Engineer: The site on the ribosomal silencing factor RsfS from Actinomycetota mixes exposed aromatic and aliphatic side chains with charges of both signs. How does a nanobody cover the greasy parts while accommodating the charged ones?

Target sequence: MRPAPEPVSGAEGAGGLAERIAAIASDRKAEDIRVLEVGDLVGYTDQFVICTGNTERHTKAIHDAIYRELKDEGLMPRRVEGDREARWILMDYLECVIHIFTPEARGYYRLEQLWGEAPARAVD

Starting nanobody: DVQLQESGGGLVQAGGSLRLSCAASGSVDEIKARGWWRQAPGKEREFVARINRNGRAGLADSVKGRFTISIDSAENTLALQMNRLKPEDTAVYYCFAFTRFLYWGQGTQVTVSS

The two are predicted to dock like this:
């Protein structure tokens, strides 16, 4: 009889992806990085990572860094949207969706307010 | 893409009721949540209510107990029932739809007189 398998911890696997993405974004000088726990509210993902690049070029550079570093770790996004115009880039990694805004787009859409009851934390 | 058209705004006395409607067209199968924002003169836009695809609703504290949000899936129409209206509820009300991005309509004026 083999021993019972150890429980799978979300904090060590799935729960860590948002922190990893936030760290990459921080290394690329993204501003106002927030992680929202949205799973109970939206149903299609567990967390949003929301951050700001100060220009379209900067949002694209943040996107490129996340894409490249996660690819090197064996992770590919299911979907990327908005990367051409780069005012609002979305990267869907299934359990985590990243939203990268210019300041003007972040203020216009106010995505965080839409999910204001979600637990949220800042990442520096 | 999603197109949204609001209706049902108007002038009402304080304590009265209005029902706003929002028809959605286009990529409606991709909508994950719908709801309402409002903007009063000289103020920033504020969240009013959201309903998710699974039927779970969230309302702003200022309207809880007075407003009800619902979807008629047969007509693909979002509704906001607004009861016990106050002058502070005076605003342009915008319907929104969230797919992976946000869309909203032109807005409908609600005016609550004292």
């Amino acid at each position: 009889m083999r021993p019972a398998p150890e429980p799978v911890s979300g904090a060590e696997g799935a729960g860590g992806l948002a922190e990893r993405i936030a760290a990459i974004a921080s290394d690329r000088k993204a501003e106002d990085i927030r992680v929202l726990e949205v799973g109970d509210l939206v149903g299609y993902t567990d967390q949003f990572v929301i951050c700001t690049g100060n220009t379209e070029r900067h949002t694209k550079a943040i996107h490129d860094a996340i894409y490249r570093e996660l690819k090197d770790e064996g992770l590919m996004p299911r979907r990327v949207e908005g990367d051409r115009e780069a005012r609002w880039i979305l990267m869907d990694y299934l359990e985590c969706v990243i939203h990268i805004f210019t300041p003007e787009a972040r203020g216009y859409y106010r995505l965080e307010q839409l999910w204001g009851e979600a637990p949220a934390r800042a990442v520096d | 893409d999603v197109q949204l058209q609001e209706s049902g705004g108007g002038l009402v006395q304080a304590g009265g009721s209005l029902r706003l409607s929002c028809a959605a067209s286009g990529s409606v199968d991709e909508i994950k949540a719908r709801g309402w924002w409002r903007q009063a003169p000289g103020k920033e836009r504020e969240f009013v209510a959201r309903i998710n695809r699974n039927g779970r609703a969230g309302l702003a504290d200022s309207v809880k107990g007075r407003f009800t949000i619902s979807i008629d899936s047969a007509e693909n129409t979002l509704a906001l029932q607004m009861n016990r209206l106050k002058p502070e509820d005076t605003a342009v009300y915008y319907c929104f739809a969230f797919t992976r991005f946000l869309y909203w309509g032109q807005g409908t004026q609600v005016t609550v007189s004292s």

Analyst: Every structure and outcome here is predicted, and no binding has been measured. Numbering is sequential along each chain, with no antibody scheme, and all mutations are in the binder.

Engineer: Does F101Y, in CDR3, improve binding?

Analyst: No, it is a predicted regression. F101 rests against the target's E81 and W88, whereas the tyrosine variant has no reliable placement. The added hydroxyl may be hard to accommodate.

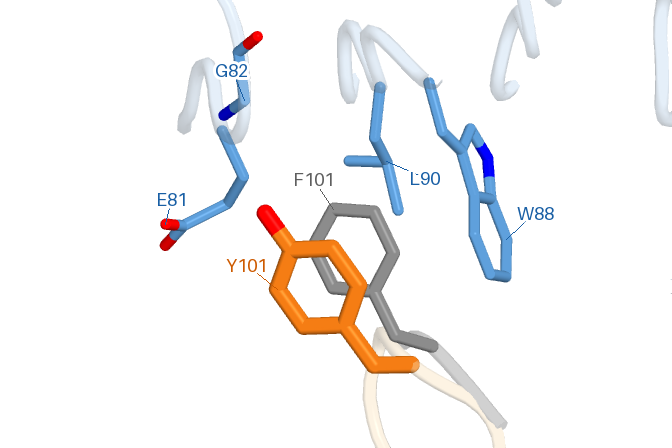
F101Y beside target E81, G82, W88 and L90, with the old side chain gray, the new one orange and target residues blue. Throughout, dashed lines are the polar contacts of just the one model drawn; the discussion ignores those that don't recur across predictions.

Engineer: Imagine R50Y in CDR2 together with F101W. How would affinity compare?

Analyst: Predicted affinity is far lower, and the pose is uncertain. R50 normally hydrogen-bonds to the target's L114 backbone, packs against W115 and forms a salt bridge with E117. Tyrosine cannot supply that charge, but the tryptophan could also be responsible.

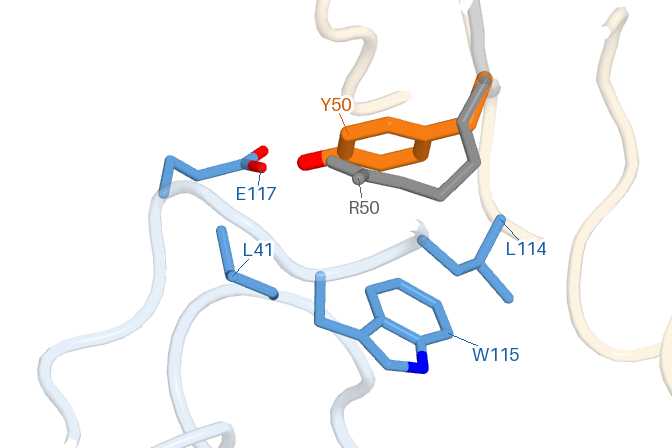
R50Y overlaid on the earlier pose, near target L114, W115 and E117.

Engineer: How would you categorise R50V alone?

Analyst: Strongly affinity-reducing in the prediction, with no convincing pose. Valine lacks the reach and charge for the target's L114 backbone and E117, which suggests those polar contacts matter.

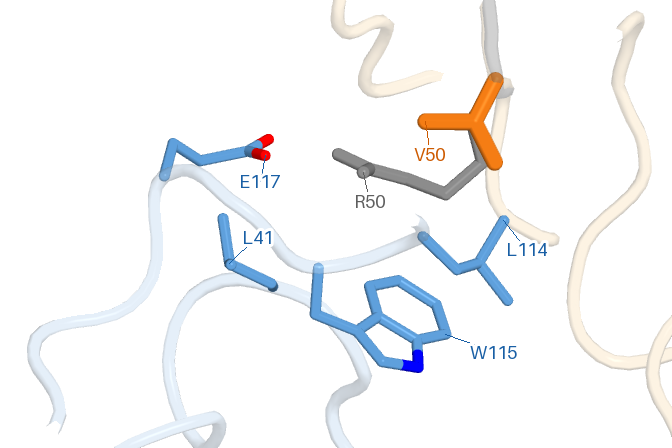
R50V overlaid on the earlier pose, near target L114, W115 and E117.

Engineer: Does F96R, in CDR3, keep, gain or lose binding?

Analyst: It is expected to lose a great deal. F96 lies against the target's L114, and the arginine variant finds no dependable fit. Burying a charge beside leucine is probably costly.

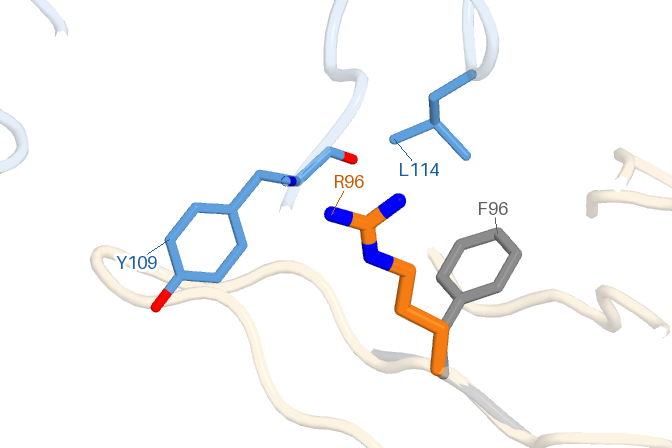
F96R overlaid on the earlier pose, near target Y109 and L114.

Engineer: Does F96Y raise, lower or preserve binding?

Analyst: It sharply lowers predicted binding, again leaving the pose unresolved. The ring remains, so the spot beside the target's L114 seems intolerant of extra polarity or length.

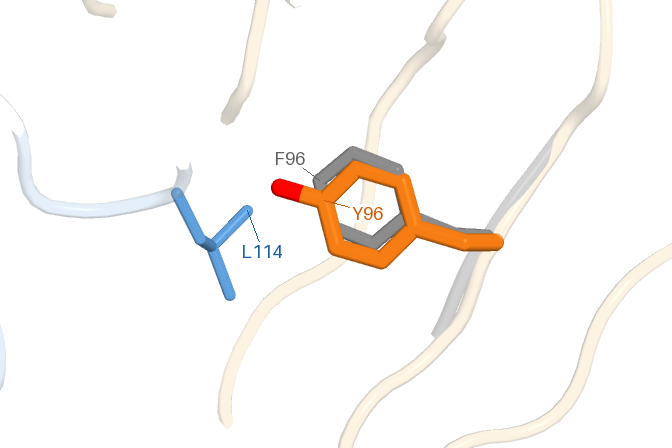
F96Y overlaid on the earlier pose, near target L114.

Engineer: Is N52T, in CDR2, an improvement?

Analyst: Yes, a predicted improvement, and it carries forward. Asparagine hydrogen-bonds to the target's L41 backbone, while threonine packs against that leucine. A compact side chain bearing a methyl group apparently suits this spot.

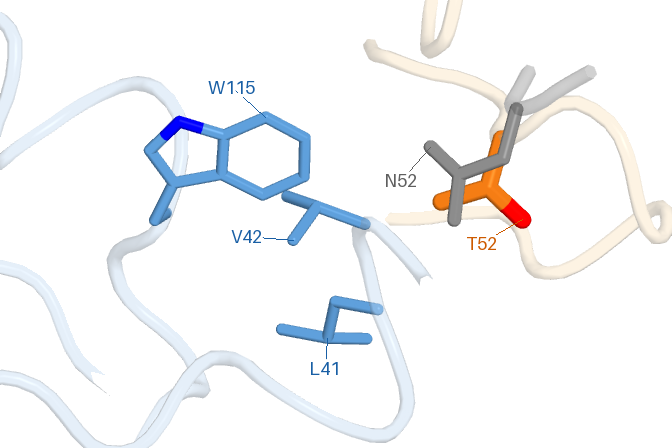
N52T beside target L41, V42 and W115.

Engineer: How would F101R compare with the best design so far?

Analyst: Its predicted affinity is higher, so it stays. Arginine gives up phenylalanine's contact with the target's E81, keeps packing against W88 and L90, and adds a hydrogen bond to the W88 backbone. That bond may outweigh some framework packing lost elsewhere.

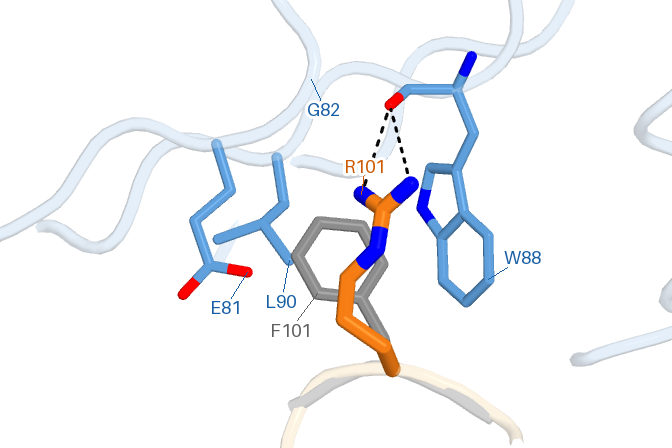
F101R beside target E81, W88 and L90.

Engineer: Which category does T52R fall into?

Analyst: Strongly affinity-reducing, as modelled. Arginine retains the contact with the target's L41 and adds W115 packing, a D40 backbone hydrogen bond and an E117 salt bridge. However, the binder's R50 loses target W115, and its R101 loses target L90. Crowding beside R50 may cancel the apparent gains.

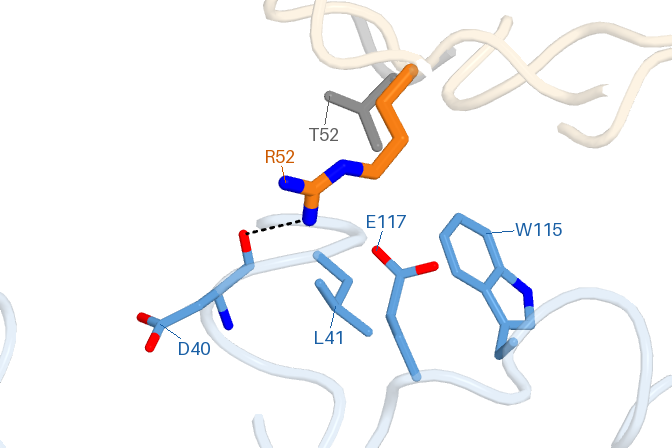
T52R among target D40, L41, W115 and E117.

Engineer: Would F98N, in CDR3, keep, gain or lose binding?

Analyst: A large loss is predicted, with no trustworthy pose. F98 nestles among the target's Y44, F48, L111, L114 and W115. A small polar amide presumably leaves that hydrophobic pocket poorly filled.

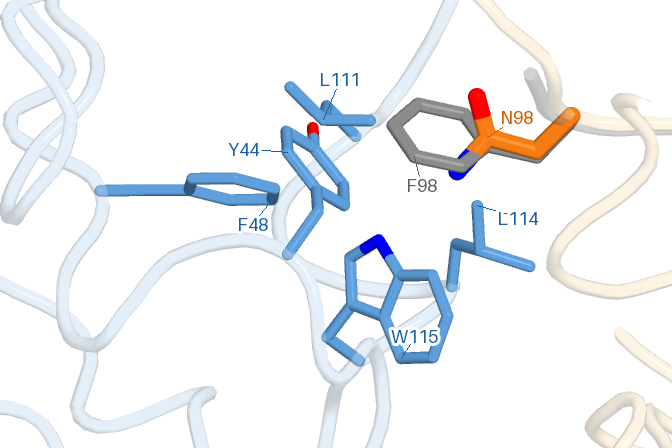
F98N overlaid on the earlier pose, among target Y44, F48, L111, L114 and W115.

Engineer: What does R101V do to binding?

Analyst: It greatly lowers it in the prediction. Valine only grazes the target's E81 and W88, giving up the W88 backbone bond and L90 packing. It appears too short.

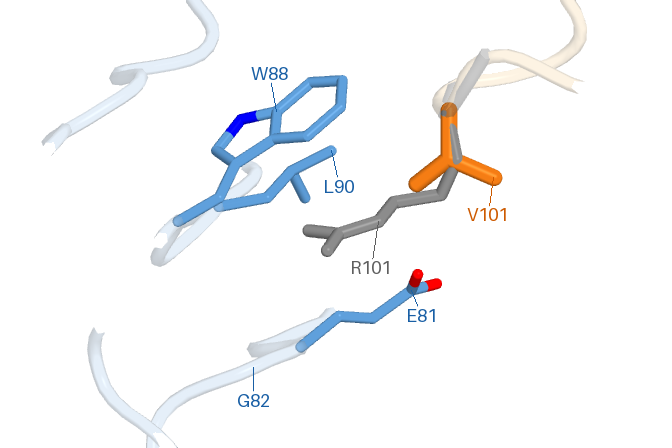
R101V near target E81, W88 and L90.

Engineer: Does R56K, in CDR2, improve binding?

Analyst: Yes, according to the model, and it is retained. Arginine's hydrogen bond to the target's D40 backbone gives way to lysine packing against L41. Other contacts shift too: the binder's R50 regains its bond to the target's L114 backbone but loses packing. The benefit may therefore be spread out.

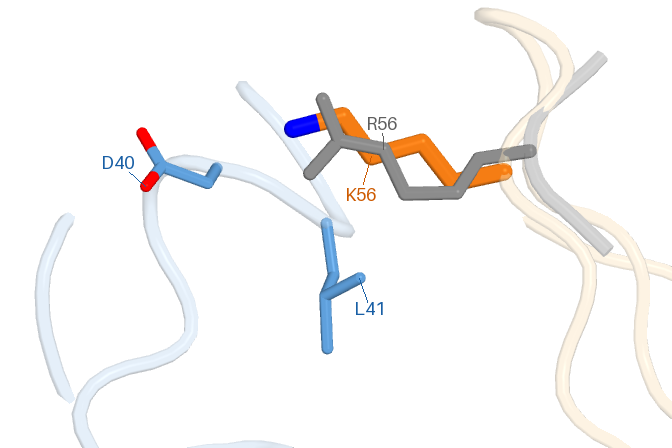
R56K beside target D40 and L41.

Engineer: Suppose the only change is N54Y, in CDR2. How does affinity compare?

Analyst: It is predicted to be lower. Asparagine hydrogen-bonds to the target's D40 backbone, whereas tyrosine leans on G43, probably a poor substitute.

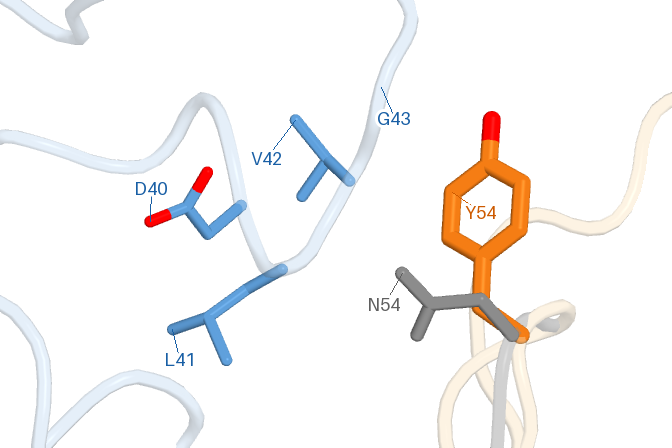
N54Y near target D40 and G43.

Engineer: How would you class R100K, in CDR3?

Analyst: As strongly affinity-reducing in the model. Lysine keeps the target's Y44 contact and D92 salt bridge, and avoids the like charges of R78 and R79, but loses packing against R79 and L90. Positive charge alone seems insufficient, though the contacts hardly explain so large a drop.

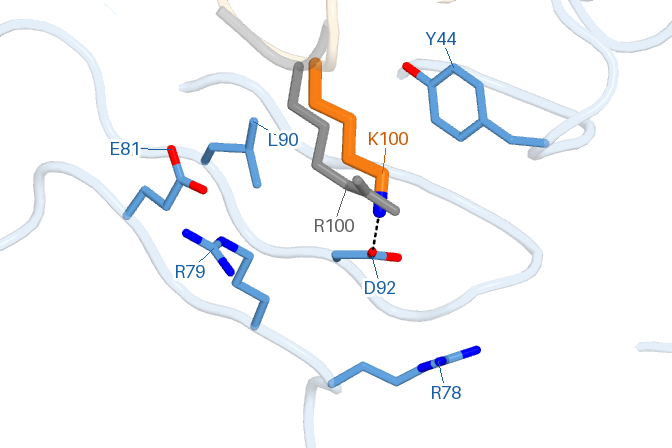
R100K among target Y44, R78, R79, L90 and D92.

Engineer: Do G58A in CDR2 and F96M together keep, gain or lose binding?

Analyst: They are expected to gain, and both carry forward. Alanine, like glycine, only brushes the target's E117, and methionine preserves the nonpolar contact with L114. The binder's R50 and T52 gain packing against target W115, while its R45 loses target Y108. Neither mutation can be credited alone.

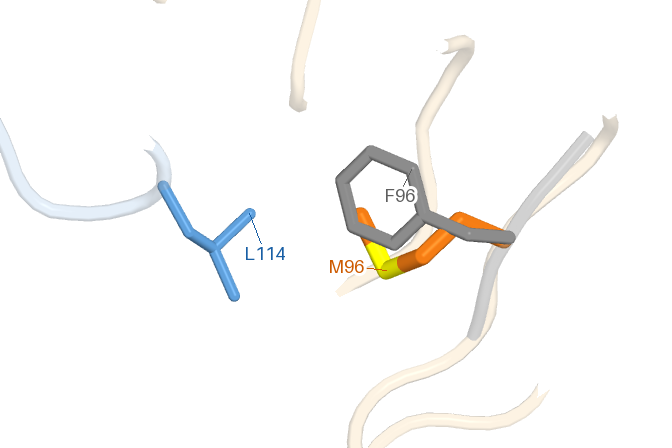
F96M beside target L114.

Engineer: Does R50M with R100D raise, lower or preserve binding?

Analyst: The pair lowers predicted binding drastically, and no credible pose emerges. The salt bridges to the target's E117 and D92 are no longer possible, and aspartate could repel D92. Their separate effects are unknown.

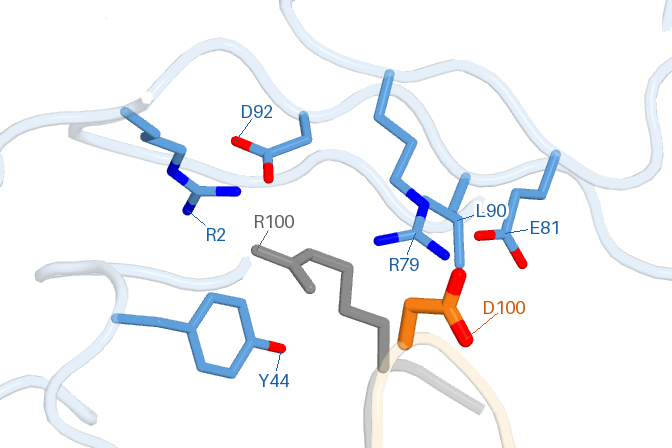
R100D overlaid on the earlier pose, near target Y44, R79, E81 and D92.

Engineer: Is R100L an improvement?

Analyst: No, predicted binding is neither better nor worse, so arginine stays. Leucine gives up the salt bridge to the target's D92, escapes the charge of R79, and packs against Y44, F48 and L90. Nonpolar contact apparently compensates, which fits lysine's poor showing with less packing.

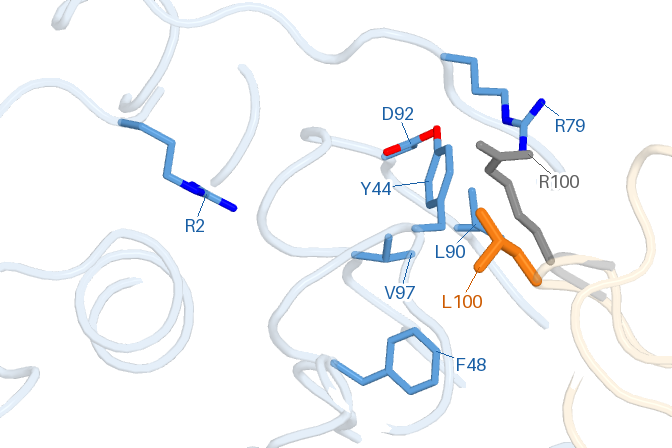
R100L among target Y44, F48, R79, L90 and D92.

Engineer: How would affinity compare with T52M?

Analyst: It is computed to be lower. Threonine now touches the target's L41 and W115, but methionine touches only W115, and the binder's N54 loses its bond to the target's D40 backbone. As with arginine, a long side chain seems to disturb its neighbours.

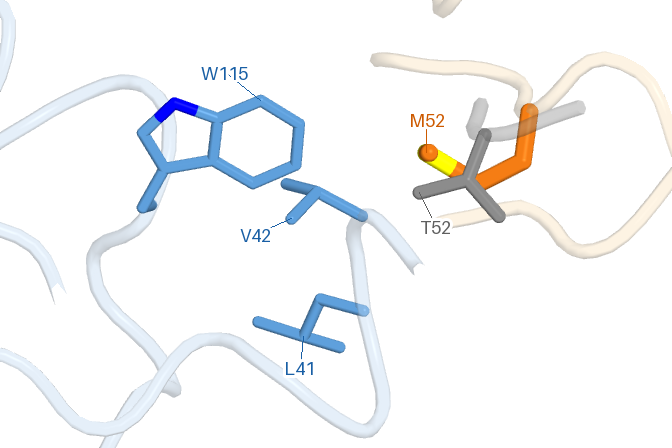
T52M near target L41 and W115.

Engineer: How would you categorise A58D?

Analyst: Strongly affinity-reducing, by prediction. Alanine scarcely meets the target's E117, whereas aspartate puts a like charge beside it, so repulsion is the likely cause.

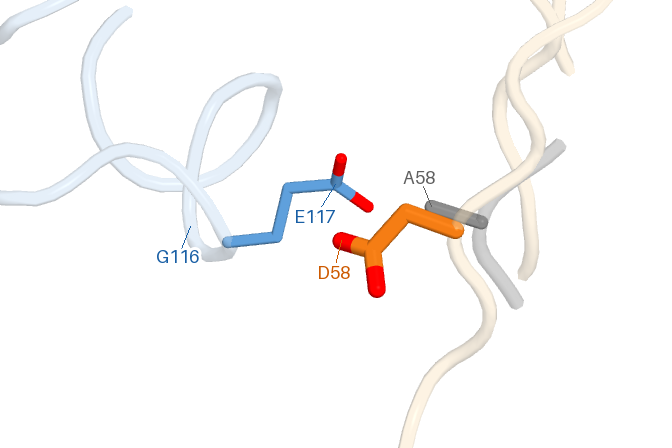
A58D beside target G116 and E117.

Engineer: Which candidate is best overall?

Analyst: The one carrying N52T, R56K, G58A, F96M and F101R. It has a confidently modelled interface and is predicted to bind far better than the starting nanobody.

Final sequence: DVQLQESGGGLVQAGGSLRLSCAASGSVDEIKARGWWRQAPGKEREFVARITRNGKAALADSVKGRFTISIDSAENTLALQMNRLKPEDTAVYYCMAFTRRLYWGQGTQVTVSS

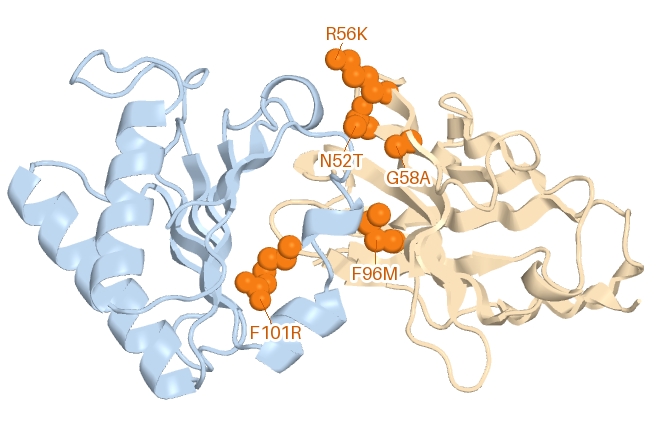
The final complex, with the target pale blue, the binder pale orange and side chains that differ from the start as orange spheres.

Engineer: What does this target want from a binder?

Analyst: The predictions favor a hydrophobic centre, with the binder's F98 filling the pocket around the target's Y44, F48 and W115, and a nonpolar residue at binder position 96 against target L114. Around that centre, they favor long arginines: R50 reaching the target's E117 and L114 backbone, and R101 reaching its W88 backbone.

In CDR2, they prefer compact T52 and the lysine at 56 against the target's L41, with N54 bonding to its D40 backbone. Binder position 100 accepts arginine or leucine, but lysine fares badly. The predictions argue against polar side chains at binder positions 96 and 98, valine at 50 or 101, tyrosine at 54 or 101, long side chains at 52, and negative charge at 58 beside the target's E117.